A binder for this site on a bacterial thioredoxin-dependent peroxiredoxin has to satisfy two kinds of chemistry at once. Aromatic and aliphatic side chains, which favor burial, lie on loops beside a cluster of arginines, which favor water or an acidic partner. All structures and effects described here came from computation, not from experiment.

Target sequence: MKNYAAATLGLCLVAFSTTQVAAASTPTVGSKAPEFTATSTAGPLSLSDLRGSWVVLYFYPKSFTPGCTAEAGSLRDGFESLRELKATVVGVSTDDLATQREFKEKLSLPFELIADPDERVVKLYGVEGWLGMARRRTFVIDPQGTLRAVIEDVDTRKHAEQVRELLQRLRAEAPPTP

Starting binder, a 70-residue minibinder: DEMNELYKEFERLYKEAMEKEPNKDIKSEISEFYYMIVDIIKSPTESEEEVIKILREGIKEMRKIIEEAQ

The two are predicted to dock like this:
């Protein structure tokens, strides 16, 4: 429960949300991850097409910044470990597709990037940040499409290790009941 | 130069916002915003003109936060 001051700041954030509206709250762990089809570096990408794999859906503010570069580089360098845990990585930012292709190419990323310049996926996941950019958040979705965890305190340089350790724990747990 | 002056002003406003805000959760939001902007302006691919634009928008938003805390 939020106190009065938190409600006041939350109103400013809600005003941004309601202007762009209908919706946008962060999905609840244990619920189905919101479905989408979006433009990616591999063409149209639907979350439902990734059933059978764990999905590491990570949001970041802007391609090519030092922090976003470090985060993507960490996930690249740890990608084989994540793949061995049956996980797929998908990145999301509000950069356009041309920028996302360039970012993927320059960093040699082995995973796809969603271009979300209209903030559609960003709003759906309740991770609207500032100035038309996403917050840095990582969602871990199981092979049945259930949201199992959200990482809010992203360590950009060690993000693959954060994700790997979390996946090892989640894979050992029973899925939450619907 | 203009970019350096804007960066100094943005940092000053951030410190003022953090000092005036008593709520830990709101301070965390302000901090995330500040460091997001700092990360963007350090991007090697942003032109000086874009950095100046981003800093001006950051300053505008930080001033709003300070005004709303009063």
């Amino acid at each position: 429960m939020k106190n009065y001051a938190a409600a006041t700041l939350g109103l400013c954030l809600v005003a941004f949300s309601t202007t762009q509206v209908a919706a946008a709250s962060t999905p609840t762990v244990g619920s189905k991850a919101p479905e989408f089809t979006a433009t990616s570096t591999a063409g149209p990408l639907s979350l439902s097409d990734l059933r059978g794999s764990w999905v590491v859906l990570y949001f970041y503010p802007k391609s090519f910044t030092p922090g976003c570069t470090a985060e993507a580089g960490s996930l690249r360098d740890g990608f084989e470990s994540l793949r061995e845990l049956k996980a797929t990585v998908v990145g999301v930012s509000t950069d356009d597709l041309a920028t996302q292709r360039e970012f993927k190419e320059k960093l040699s990323l082995p995973f796809e990037l969603i271009a979300d310049p209209d903030e559609r996926v960003v709003k759906l996941y309740g991770v609207e940040g500032w100035l038309g950019m996403a917050r840095r958040r990582t969602f871990v979705i199981d092979p049945q499409g259930t949201l199992r965890a959200v990482i809010e305190d992203v360590d950009t340089r060690k993000h693959a290790e954060q994700v790997r350790e979390l996946l090892q724990r989640l894979r050992a747990e029973a899925p939450p009941t619907p | 130069d203009e970019m350096n002056e804007l960066y100094k002003e943005f940092e000053r406003l951030y410190k003022e916002a953090m000092e005036k805000e008593p709520n830990k959760d709101i301070k965390s939001e302000i901090s995330e915003f500040y460091y997001m902007i700092v990360d963007i302006i350090k991007s090697p691919t942003e032109s000086e003109e874009e950095v100046i634009k981003i800093l001006r928008e950051g300053i505008k938003e930080m001033r709003k936060i300070i005004e709303e805390a009063q």

The binder presented mainly its second helix and the following loop. These faced the target's Pro61 to Cys68 stretch, its hydrophobic Trp130, Leu131 and Met133, and the neighboring Arg135, Arg136 and Arg137. Every edit was on the binder, and each design was compared with the working design, the best one up to that point.

The first design was Glu29→Asp/Phe33→Tyr/Glu57→Arg. Glu29 had formed a salt bridge with the target's Arg135, Phe33 had rested on Trp130, and Glu57 on Leu131. Predicted affinity fell sharply relative to the starting binder. No reliable pose emerged, so neither the shorter acid, the added hydroxyl nor the charge reversal could be singled out.

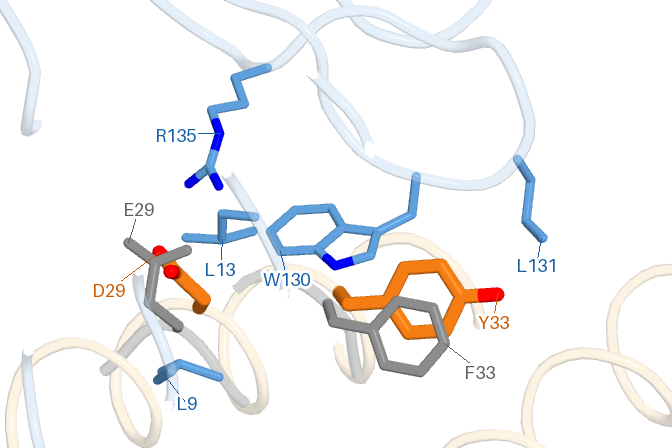
Glu29→Asp/Phe33→Tyr laid onto the earlier pose, with old side chains gray, new ones orange, and target residues, including Trp130, Leu131 and Arg135, blue. These views use one predicted model apiece and draw its polar contacts as dashes; the discussion ignores those that don't recur across predictions.

Glu46→Ser replaced a loop residue that had paired with the target's Lys62. Computed binding was essentially unaltered. Ser46 made no lasting contact, the pose shifted, and the binder's Ile54 met Leu131. The salt bridge was perhaps worth little, as exposed ones often are, or the new packing offset its loss.

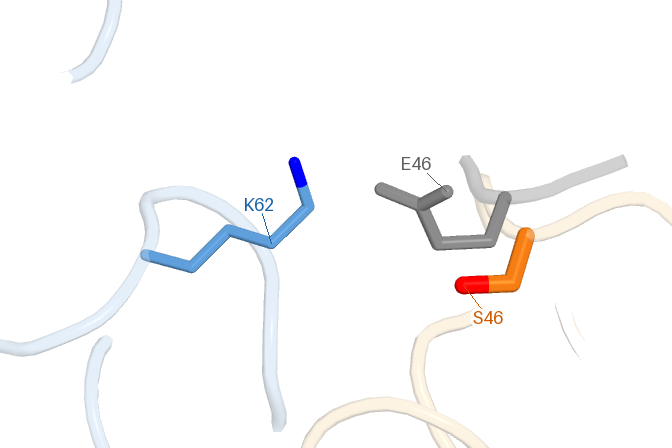
Glu46→Ser beside the target's Lys62.

In Ile26→Phe/Phe33→Ile/Pro44→Tyr, the old Ile26 had no steady target contact, Phe33 lay against Trp130, and Pro44 grazed Phe64. Following these edits, predicted binding was greatly reduced. The binder could not be placed with confidence. Losing an aromatic ring or the loop's proline might each have contributed.

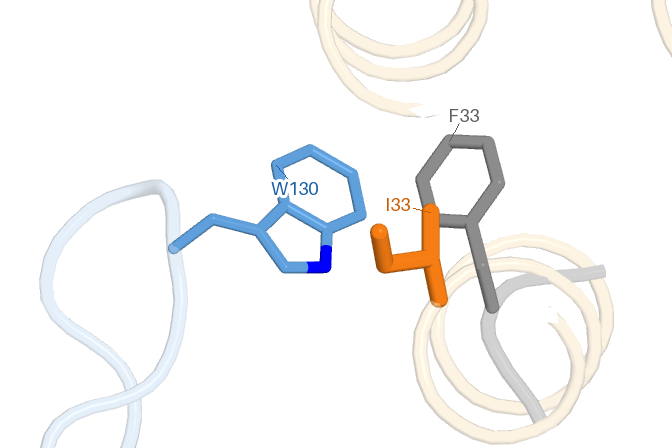
Phe33→Ile beside the target's Trp130.

Thr45→Ile changed the loop residue that sat against the target's Phe64. The variant's predicted affinity increased, and it became the working design. Ile45 still packed on Phe64, while the pose shifted and the binder's Ser43 lost its hydrogen bond to the Phe64 backbone. Isoleucine keeps threonine's branching but trades the hydroxyl for hydrocarbon, which probably suited the phenyl ring better.

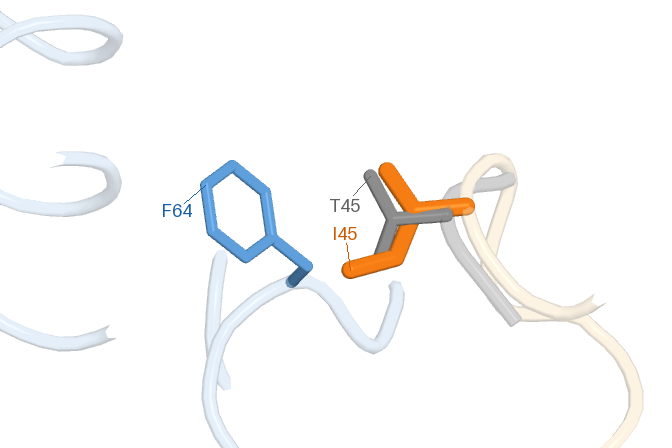
Thr45→Ile against the target's Phe64.

Glu68→Gln removed a charge near the end of the third helix, where the glutamate had only brushed the target's Tyr4. The computation gave about the same binding, and the edit was not kept. In a shifted pose, Gln68 brushed Ala15 and Phe16 instead. Such glancing contacts presumably counted for little.

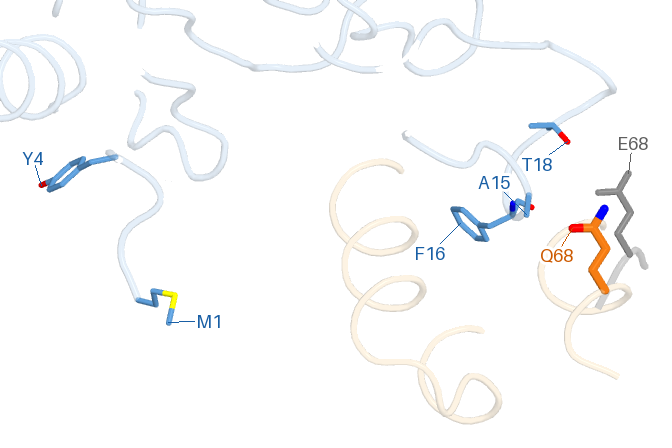
Glu68→Gln with target residues including Tyr4, Ala15 and Phe16.

Next came Glu21→Asp/Glu29→Asp/Ile65→Met. Glu21 and Ile65 had no stable target contacts, while Glu29 paired with Arg135 and, in the current pose, touched Leu11. With these edits, modelled binding was enhanced, and all three joined Ile45 in the working design.

Asp21 stayed out of contact, but Asp29 kept the salt bridge and packed on Trp130, which Met65 also reached from the third helix. As the pose adjusted, the binder's Glu32 settled against Arg135 and its Phe33 against Leu131. Fuller enclosure of the tryptophan was a plausible explanation, though no edit could take the credit alone.

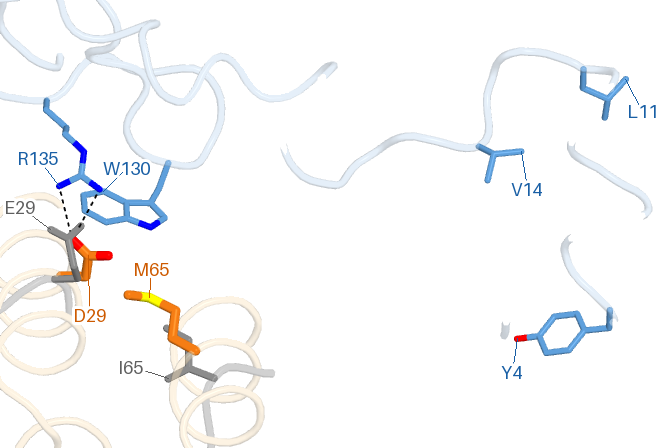
Glu29→Asp/Ile65→Met with target residues including Leu11, Trp130 and Arg135.

Glu32→Asp/Glu57→Ala/Met65→Ile involved three interface residues. Glu32 had packed on Trp130 and Arg135 and formed salt bridges with Arg135 and Arg137; Glu57 had touched Leu131, and Met65 Trp130. Predicted affinity dropped far below that of the working design. Ala57 and Ile65 kept their partners, but Asp32 retained only Trp130. An acid one methylene shorter apparently could not reach the arginines, although the other edits may have added to the cost.

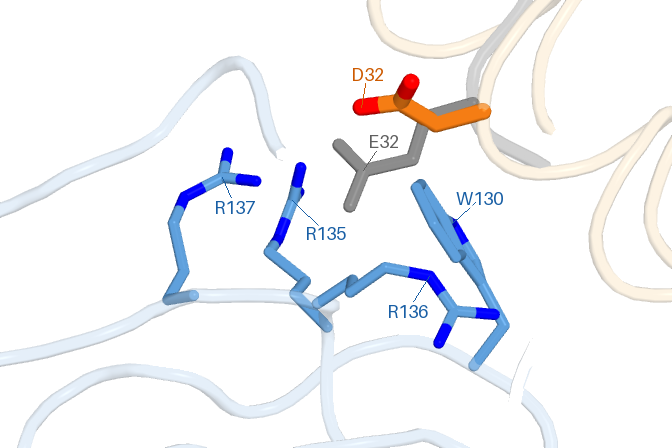
Glu32→Asp with the target's Trp130, Arg135, Arg136 and Arg137.

Before Phe33→Tyr/Lys42→Arg/Pro44→Arg, Phe33 had spanned the target's Trp130 and Leu131, Lys42 had leaned on Pro66, and Pro44 had skimmed Phe64. Computed binding was much weaker. Tyr33 held only Trp130, Arg42 scarcely met Pro66, and Arg44 found no steady partner. The binder's Asp29 also came off Trp130, and its Ile40 off Thr65. Packing loosened at both ends of the helix, suggesting more than one cause.

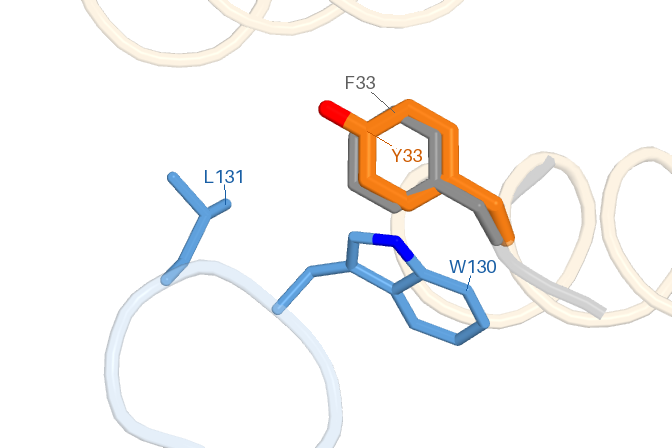
Phe33→Tyr beside the target's Trp130 and Leu131.

Gly58→Ala added a methyl group in the third helix, where glycine had made no consistent target contact. After this edit, predicted binding was about the same, so Gly58 stayed. Ala58 just reached Leu131, while the binder's Met36 lost a contact with Met133 that it had in the working design. Alanine generally favors a helix, but no net benefit showed here.

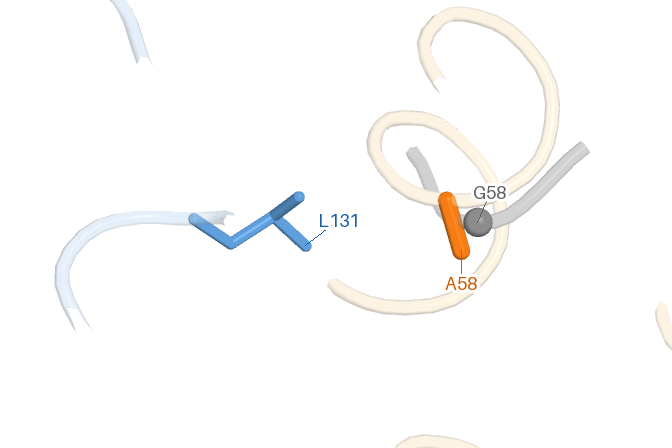
Gly58→Ala near the target's Leu131.

In Leu13→Ile/Asp29→Glu/Lys42→Ala, the old Leu13 had no regular target contact, Asp29 engaged Trp130 and Arg135, and Lys42 touched Pro66. The variant roughly matched the working design in predicted affinity and was not adopted. Ile13 made no contact, Glu29 kept the salt bridge without the Trp130 packing, and Ala42 still met Pro66. The binder's Glu32 no longer packed on Arg135, nor its Met36 on Met133. Either acid seemed acceptable at 29, and the lysine's charge appeared dispensable.

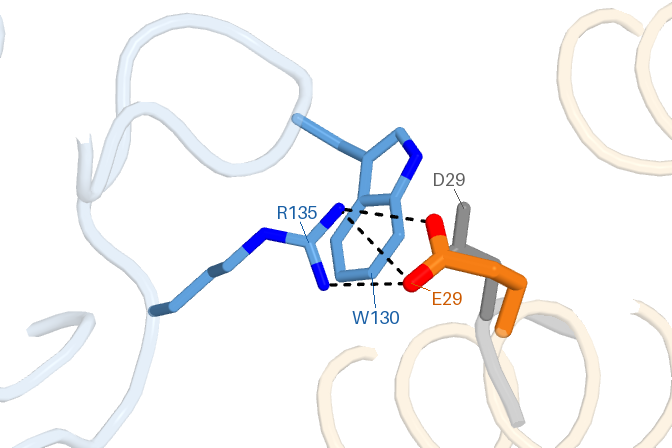
Asp29→Glu with the target's Trp130 and Arg135.

Asp29→Glu/Ser43→Asp/Ser47→Asp combined the same edit at the Trp130 and Arg135 contact with two in the loop. In the working design, Ser43 packed on Thr65 and again hydrogen-bonded to the Phe64 backbone, while Ser47 had no steady partner. The computation indicated far weaker binding.

Glu29 kept only its salt bridge, Asp47 touched nothing consistently, and Asp43 stayed on Thr65 without the hydrogen bond. Packing against Arg135, Leu131 and Met133 also lapsed. Since Glu29 had just been tolerated, suspicion fell on the loop aspartates, particularly Asp43, whose carboxylate could not donate a hydrogen bond as serine could.

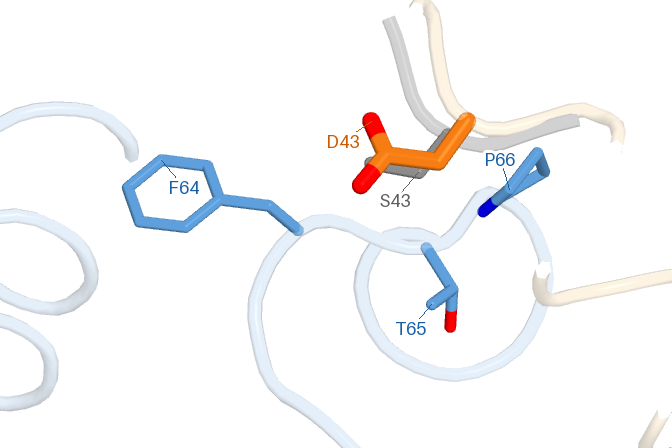
Ser43→Asp with the target's Phe64, Thr65 and Pro66.

Asp29→Ala/Asp39→Ser/Ile40→Val altered both ends of the second helix. Asp29 had contacted Trp130 and Arg135, and Ile40 had nestled among Lys62, Thr65 and Met133. Asp39 had hydrogen-bonded to Thr65 and the Gly67 backbone, packed on Pro66 and paired with Arg136. Following the edits, predicted binding was severely reduced. There was no trustworthy pose to inspect, but removing two acids that faced arginines while trimming a hydrophobic side chain was probably too much together.

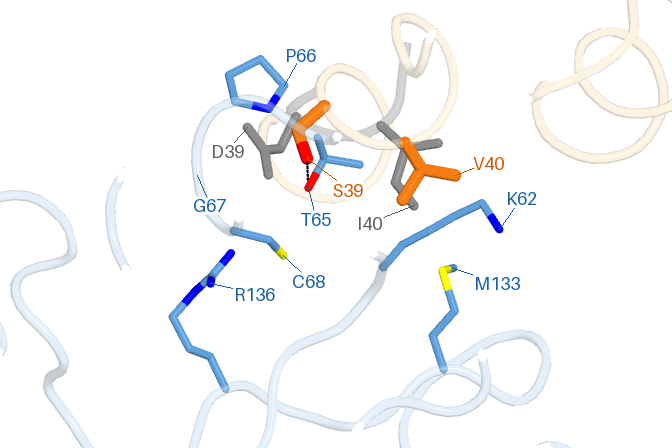
Asp39→Ser/Ile40→Val with target residues including Lys62, Thr65, Gly67, Met133 and Arg136.

Asp39→Glu lengthened the acid that had engaged the target's Thr65, Pro66, Gly67 and Arg136. Predicted affinity decreased relative to the working design. Glu39 still bonded to the Gly67 backbone and paired with Arg136, but lost the Thr65 hydrogen bond and the Pro66 packing. With the charge unchanged, the likely issue was fit, the shorter aspartate sitting more snugly at the start of the target's helix.

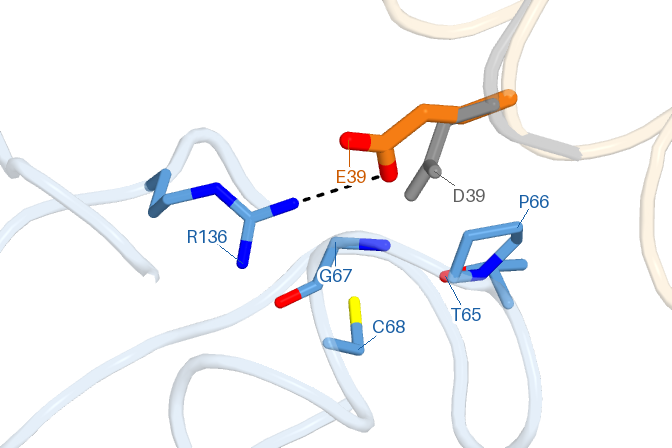
Asp39→Glu with the target's Thr65 to Cys68 and Arg136.

Glu32→Leu put a hydrocarbon side chain where glutamate had lain on Trp130 and paired with Arg135 and Arg137. Computed binding was very much weaker. Leu32 kept only Trp130, the pose shifted, and the binder's Asp39 lost Arg136. A new salt bridge from the binder's Lys27 to the target's Asp153 did not compensate. Covering the tryptophan was evidently no substitute for engaging the arginines.

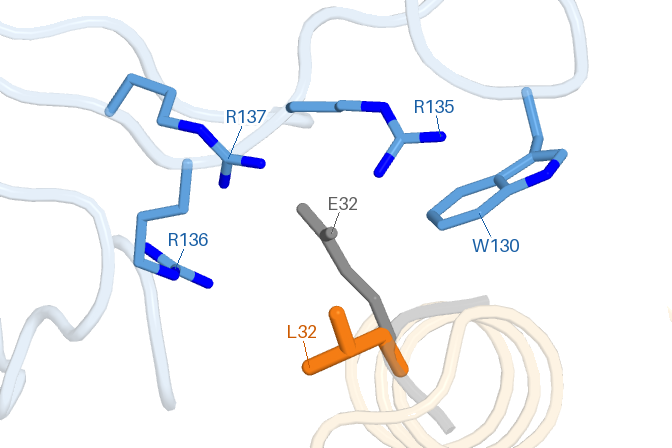
Glu32→Leu beside the target's Trp130 and Arg135 to Arg137.

Phe33→Met/Met36→Leu/Lys42→Met followed. Phe33 had covered Trp130 and Leu131, Met36 had reached Pro61, Trp130 and Met133, and Lys42 had touched Pro66. With these edits, modelled binding was reduced. Met33 lost Leu131 and Leu36 lost Met133, although Met42 kept Pro66 and the binder's Ile37 picked up Leu131. All the replacements were hydrophobic, so shape probably mattered, but the cost could not be assigned to one position.

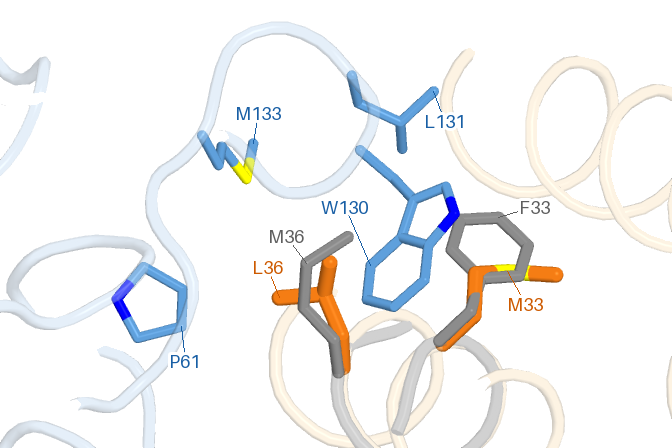
Phe33→Met/Met36→Leu with the target's Pro61, Trp130, Leu131 and Met133.

Pro44→Ile changed only the loop residue that lightly touched the target's Phe64. The variant's predicted affinity decreased steeply. Ile44 had no steady contact, and other binder residues let go: Ile45 of Phe64, Ile40 of Thr65, and Asp39 of Arg136. Proline restricts the backbone, and its likely role was to shape the loop so that its neighbors met the target.

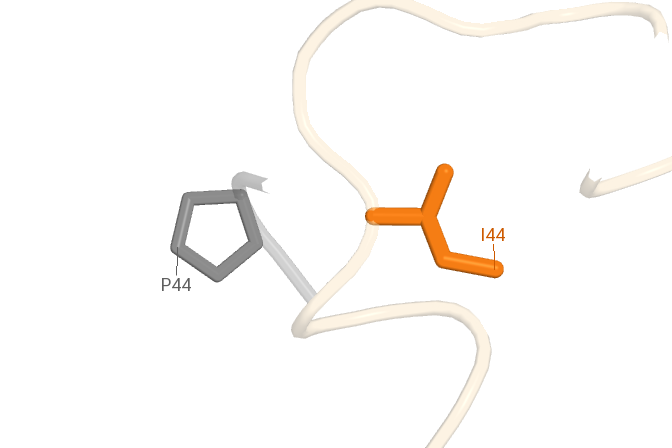
Pro44→Ile, with the old binder laid onto the new pose and no target residue near enough to be drawn.

Pro44→Met tried a flexible side chain at the same marginal Phe64 contact. The computed result was much weaker binding. Met44 found no stable partner, and again Ile40 left Thr65 and Ile45 left Phe64, while the binder's Glu32 gained a hydrogen bond to the Arg136 backbone. Similar losses with branched and unbranched replacements pointed to the missing proline ring.

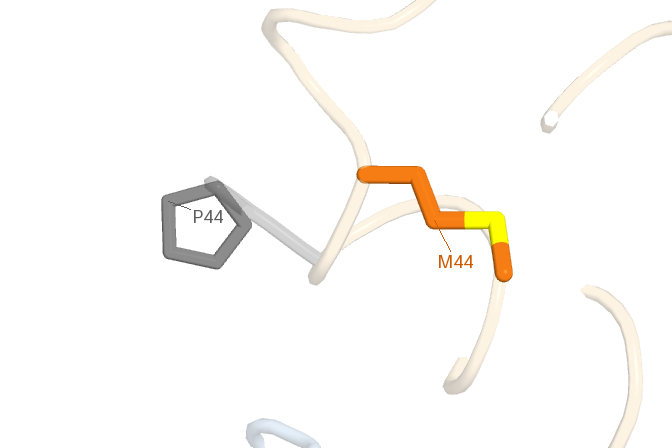
Pro44→Met, with the old binder laid onto the new pose and no target residue within drawing range.

Glu32→Thr placed a short, neutral polar residue where glutamate had contacted Trp130, Arg135 and Arg137. Following this edit, predicted binding was reduced. Thr32 retained only Trp130, and the binder's Met36 lost Met133. The contacts did not explain why this cost less than leucine had. Aspartate, leucine and threonine had all missed the arginines, suggesting a need for both length and charge.

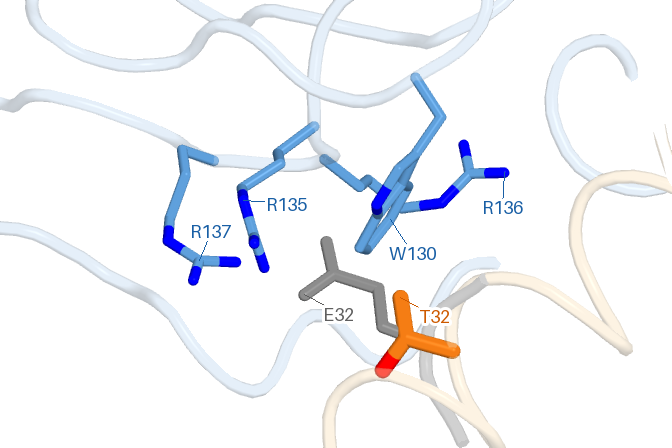
Glu32→Thr with the target's Trp130 and Arg135 to Arg137.

The best design overall was therefore Glu21→Asp/Glu29→Asp/Thr45→Ile/Ile65→Met. Its interface was modelled with confidence, and it was predicted to bind better than the starting binder.

Final sequence: DEMNELYKEFERLYKEAMEKDPNKDIKSDISEFYYMIVDIIKSPIESEEEVIKILREGIKEMRKMIEEAQ

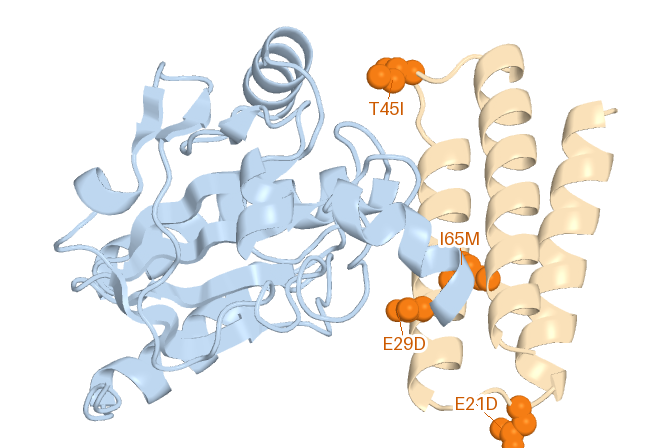
The whole final complex, with the target pale blue, the binder pale orange and the side chains that differ from the start as orange spheres.

For this target, the predictions favor acids of the right length opposite the arginines: glutamate at binder position 32 for Arg135 and Arg137, aspartate at 39 for Arg136, Thr65 and the Gly67 backbone, and either acid at 29. They also favor close packing over the target's Trp130, Leu131 and Met133, supplied here by Phe33, Met36, Ile40 and Met65, with help from Glu57 and Glu61, although these were never edited singly. In the binder's loop they favor proline at 44, isoleucine at 45 against Phe64 and, less certainly, serine at 43.

Binder positions 42, 46, 58 and 68 appeared more forgiving. The predictions argue against neutralizing or shortening Glu32, lengthening Asp39 or replacing Pro44, and more tentatively against exchanging Phe33 or adding aspartates to the loop.